Scientist: The target is an acyl carrier protein from an uncultured Treponema species: MEEKVLEILKSVLEDDSVNTETSQENNSNWDSLRQLNLVVELESEFGVAFEPDEMSSMTSVSKIIELLNSKTTIKCIKGAQIS

The starting nanobody, numbered sequentially along its chain, is: QVQLQESGGGLVQAGGSLRLSCAASGRTFNLKIMGWFRQAPGKEREFVAAVVWSNGRRYNADSVKGRFTISRDNAKNTVSLQMNSLKPEDTAVYYCAALARRPKPYGTDYYWGQGTQVTVSS

How does it sit?

Colleague: All structures, gains, losses and ties here are computed estimates, not measurements. The binder lies along the target helix carrying L33, L36, N37 and V40. Its framework covers the leucines, CDR2 reaches target E43, and CDR3 extends to target S11.

Scientist: Round one is K32→P + V52→F + T108→R. Binder K32 pairs with target E41, V52 rests on V40, and K32 and T108 hydrogen-bond to N37. Would this strengthen the grip?

Colleague: No, the predicted grip is far weaker. No reliable pose emerges. Proline cannot replace lysine's bonds, and the two larger side chains may crowd the helix.

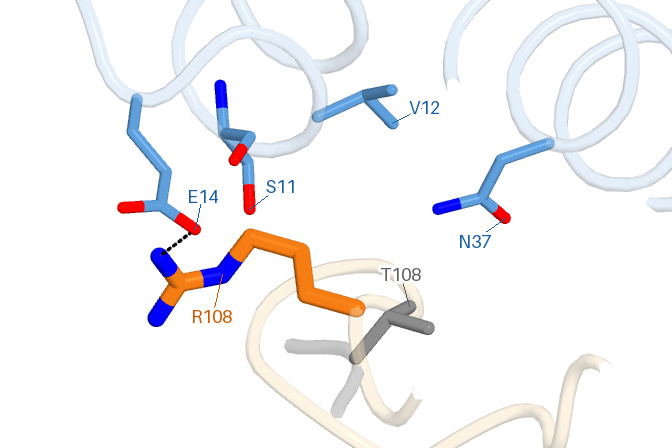
T108→R near target S11, E14 and N37, with old side chains gray, new ones orange and target residues blue. The close-ups each come from a single predicted structure, whose polar contacts are dashed; the text counts only contacts that most of the models share.

Scientist: Should I prioritize R101→L + Y106→L + Y110→R? R101 pairs with target E41, Y106 touches E7, I8, S11, E41 and E45, and Y110 lies against L33, R34 and N37.

Colleague: No particular reason; predicted binding is about unchanged, so the start stays. Neither leucine holds a contact. Binder R110 pairs with target D31 but approaches positive R34. Added packing by binder I33 and F47 may offset the losses.

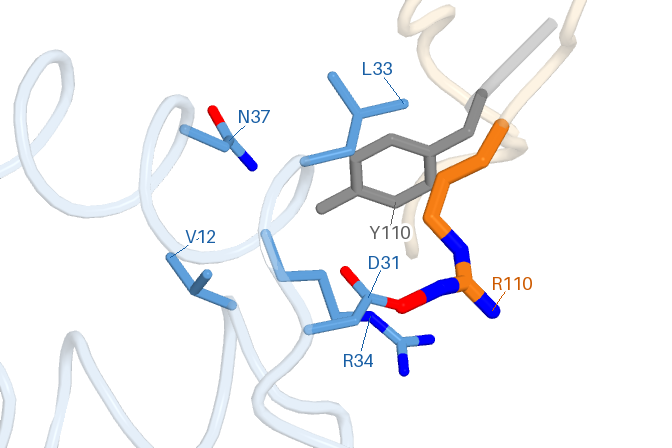
Y110→R beside target D31, L33 and R34.

Scientist: Would I regret ordering R57→I + Y59→R + T108→V? R57 bonds to target E43 and the F50 backbone, Y59 touches V40, E43 and M55, and T108 bonds to N37.

Colleague: Probably; predicted binding gets worse. Binder R59 takes over the E43 salt bridge, but I57 and V108 contribute little. Charge pairing apparently cannot make up for the lost ring packing and hydrogen bonds.

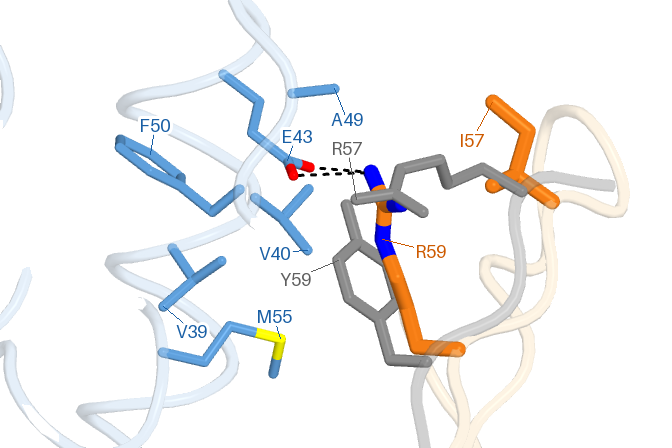
Y59→R and R57→I around target V40, E43, F50 and M55.

Scientist: Say whether A50→L + L99→D + Y106→R raises binding. A50 touches target L36, L99 touches L33 and N37, and Y106 spans S11 and E41.

Colleague: It doesn't; predicted binding drops sharply, with no dependable pose. Leucine may overfill alanine's space, and aspartate brings charge to a greasy patch.

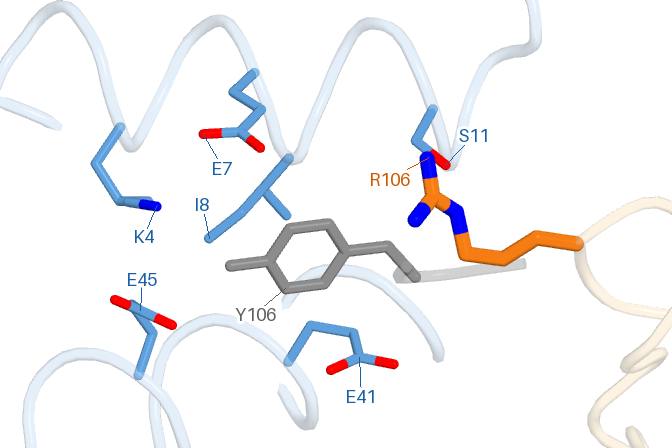
Y106→R overlaid on the earlier pose, near target S11, E41 and E45.

Scientist: Is K104→R + Y110→G an improvement or a regression? K104 has no stable partner, while Y110 contacts target L33, R34 and N37.

Colleague: A predicted improvement, and the new running best. Binder R104 forms a salt bridge with target D16, while G110 only grazes L33. Binder F47 and D62 gain contacts with target M55 and P52. The bridge may help, or removing the ring may let the binder settle.

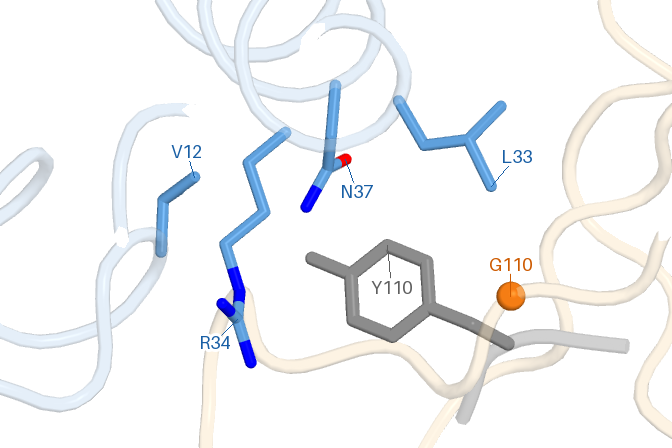
Y110→G beside target L33, R34 and N37.

Scientist: Would Y59→Q + L99→V + R104→Y make the binder better? Y59 covers target V39, V40, E43 and M55, L99 touches L33, L36 and N37, and R104 pairs with D16.

Colleague: Probably not; the prediction is far worse, and the pose uncertain. Shrinking two packing residues while removing a charge plausibly loosens several anchors at once.

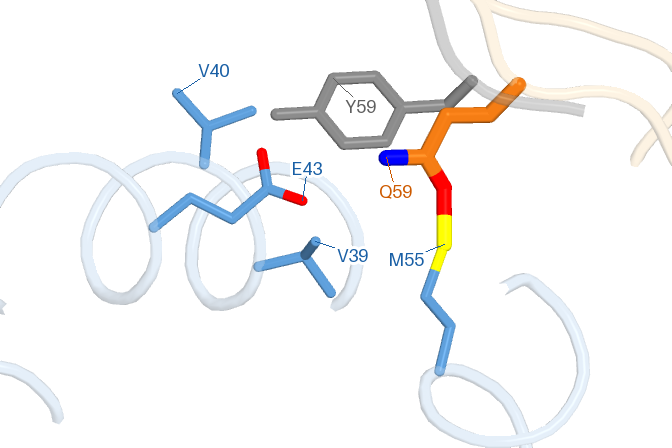
Y59→Q near target V39, V40, E43 and M55.

Scientist: Would Y59→H + A97→N + Y106→K tighten the hold? Y59 covers that same patch, A97 brushes target L33, and Y106 now touches I8, S11, N37 and E41.

Colleague: No, the modelled hold weakens greatly, and no convincing pose forms. All three replacements are more polar, which may suit these partly hydrophobic surfaces poorly.

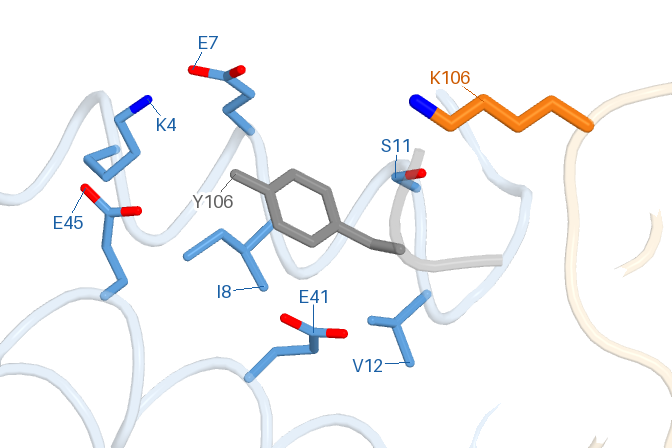
Y106→K overlaid on the earlier pose, near target I8, S11 and E41.

Scientist: Does R57→M + R104→Y + G107→R deserve priority? The arginines pair with target E43 and D16, and G107 skims S11.

Colleague: No, deprioritize it; predicted binding falls steeply. Both salt bridges vanish. Binder R107 lies against target E14, but P105 and Y106 lose their backbone hydrogen bonds, suggesting a displaced loop.

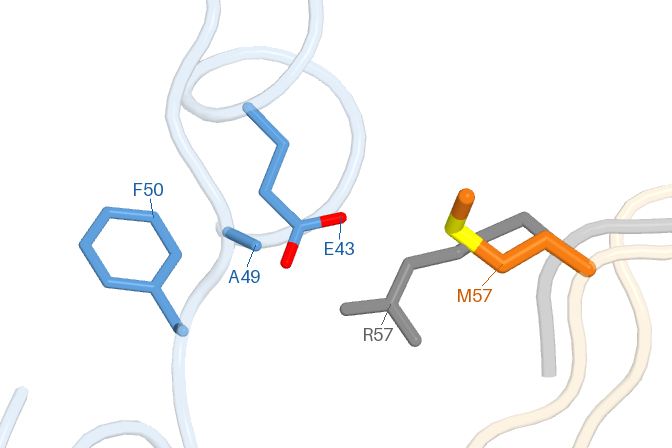
R57→M near target E43, A49 and F50.

Scientist: Is V52→Y + R104→H + Y106→L an order I'd regret? V52 sits on target V40, R104 pairs with D16, and Y106 reaches I8, S11, N37 and E41.

Colleague: Probably; computed binding declines. Binder Y52 keeps the V40 contact, but H104 and L106 find no steady partners, and P105 and T108 lose hydrogen bonds. CDR3 seems to be letting go.

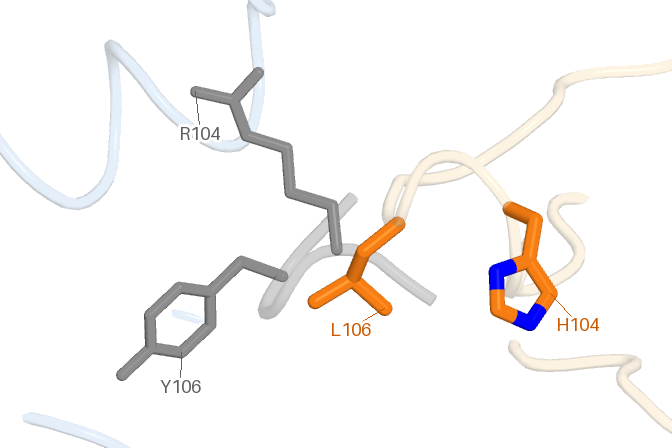
Y106→L and R104→H, with the old binder overlaid on the new pose and no target residue near enough to draw.

Scientist: Does V52→S + Y59→F + A97→V raise binding? V52 touches target V40, Y59's contacts include a hydrogen bond to E43, and A97 brushes L33.

Colleague: It lowers it, by the prediction. Binder F59 keeps the packing but lacks the hydroxyl for E43, and S52 loses V40. Those losses, with some in CDR3, may outweigh V97's new packing against target L33.

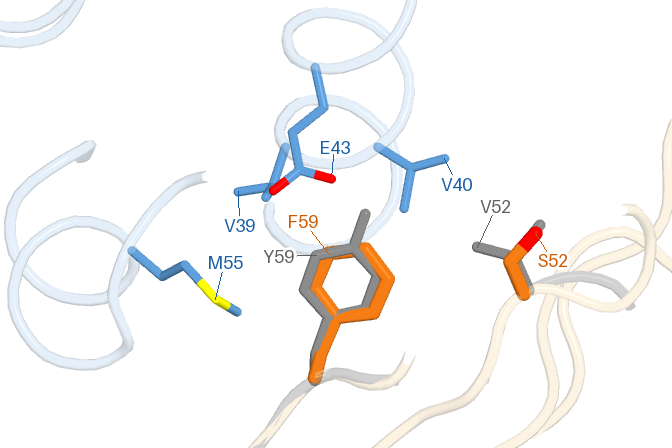
Y59→F and V52→S around target V40, E43 and M55.

Scientist: How does K32→H + G107→A + T108→A compare with the running best? K32 bonds to target N37 and E41, G107 skims S11, and T108 bonds to N37.

Colleague: It's a predicted improvement and becomes the running best. Binder H32 hydrogen-bonds to target E41, and both alanines touch only lightly. Binder R104 adds packing on target S11, and Y106 bonds to E45. The alanines may seat the loop better, though no swap is tested alone.

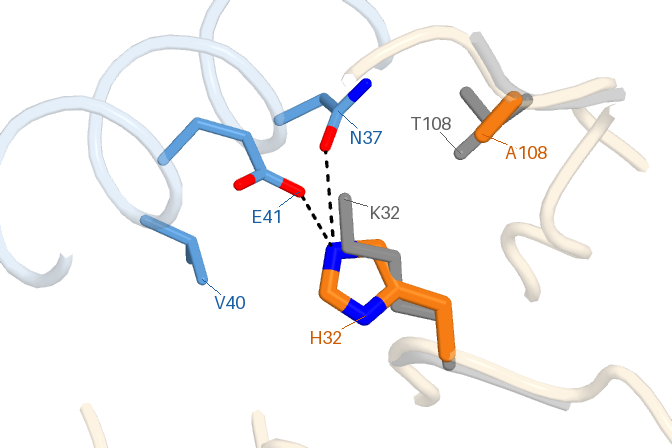
K32→H and T108→A near target N37, V40 and E41.

Scientist: Would I33→T + R102→K + Y106→R be better? Binder I33 covers target L36 and V40, R102 pairs with E14, and Y106 touches I8, S11, N37, E41 and E45.

Colleague: Probably not; it looks worse in the prediction. Binder K102 keeps its bridge, and R106 adds bridges to target E41 and E45. However, T33 loses V40 and R104 loses S11, which may cost more than the charge pairs supply.

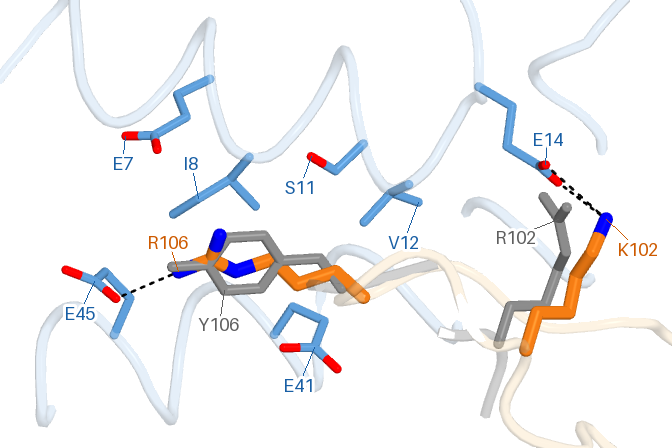
Y106→R and R102→K near target E14, E41 and E45.

Scientist: Would R104→K + A108→T + G110→A strengthen the grip? R104 holds target S11 and D16, A108 grazes E14 and N37, and G110 grazes L33.

Colleague: No, it weakens the predicted grip. Binder T108 regains N37 and A110 still only grazes L33, but K104 has no lasting partner. Arginine's broader bonding group, beyond its charge, probably matters there.

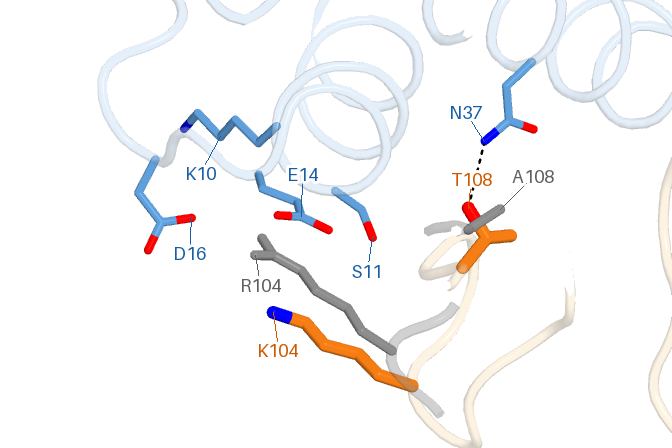
R104→K and A108→T near target S11, D16 and N37.

Scientist: Should I prioritize L99→F + R104→M + Y111→N? L99 touches target L36 and N37, R104 holds S11 and D16, and Y111 brushes L33.

Colleague: No; expected binding falls a long way. Binder F99 lies against target L33 and L36, but binder I33 loses L36, perhaps through crowding. Neither M104 nor N111 holds a contact, so the D16 bridge goes too.

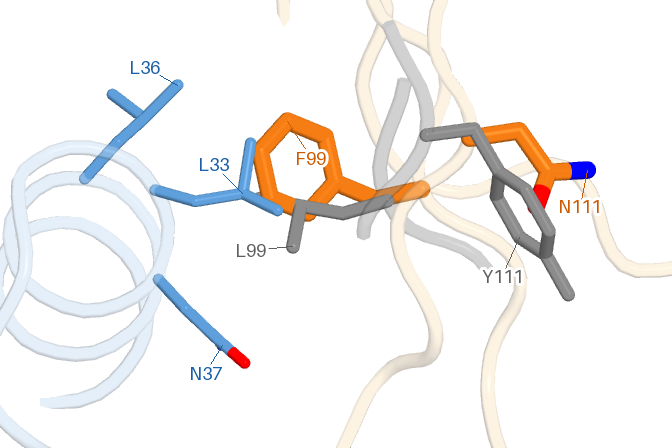
L99→F and Y111→N beside target L33, L36 and N37.

Scientist: Might I regret V52→R + A100→V + R102→K? V52 rests on target V40, A100 has no regular partner, and R102 pairs with E14.

Colleague: No, predicted binding improves, making this the running best. Binder R52 keeps V40 and adds a hydrogen bond to target S44, while K102 retains E14 and V100 stays unengaged. Arginine's long stem and polar tip plausibly suit this spot, although its effect isn't isolated.

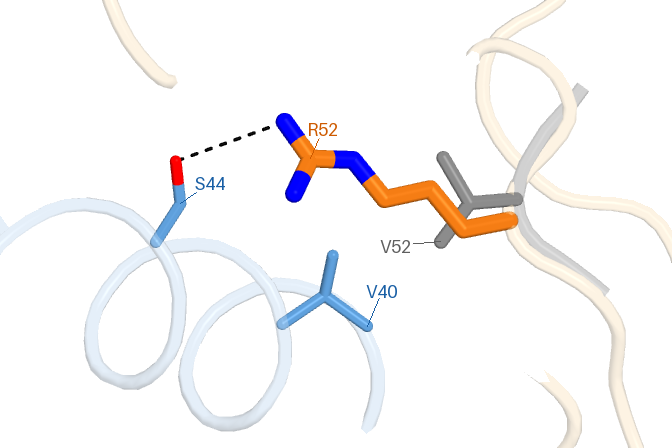
V52→R beside target V40 and S44.

Scientist: Say whether Y59→V + Y106→N raises binding. Y59 contacts target V40, E43 and M55, and Y106 contacts I8, S11, N37, E41 and E45.

Colleague: It doesn't; modelled binding falls. Binder V59 retains only M55, and N106 bonds to N37 and E41 but loses the rest. The smaller side chains probably cannot span these patches.

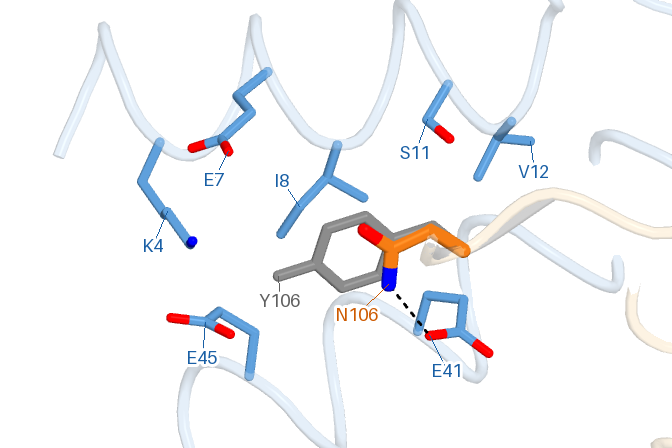
Y106→N near target I8, S11, E41 and E45.

Scientist: Which design comes out best?

Colleague: The one combining K104→R + Y110→G, K32→H + G107→A + T108→A, and V52→R + A100→V + R102→K. It is predicted to bind far better than the start, with a confidently modelled interface: QVQLQESGGGLVQAGGSLRLSCAASGRTFNLHIMGWFRQAPGKEREFVAAVRWSNGRRYNADSVKGRFTISRDNAKNTVSLQMNSLKPEDTAVYYCAALVRKPRPYAADGYWGQGTQVTVSS

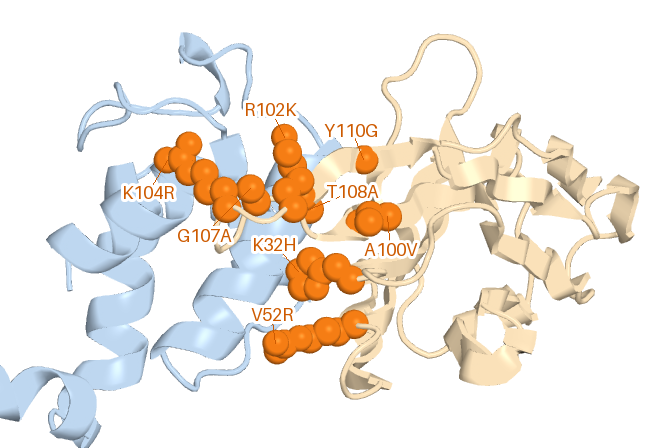
The final complex, with the target pale blue, the binder pale orange and side chains changed from the start as orange spheres.

Scientist: So what does this target want?

Colleague: The predictions favor hydrophobic cover for target L33, L36 and V40, supplied by binder I33, F37, F47, A50 and W112. Around that, they favor positive side chains facing acids: binder R57 at target E43, K102 at E14 and R104 at D16. Binder H32 and R52 supply hydrogen bonds, tyrosines at 59 and 106 both pack and bond, and small residues suit 107, 108 and 110.

Swaps always came in groups, so individual credit is uncertain. Still, the predictions argue against replacing binder R57, Y59, L99 or R104, and against giving up packing merely to add salt bridges. Y106 looks worth keeping too, although one variant without it tied.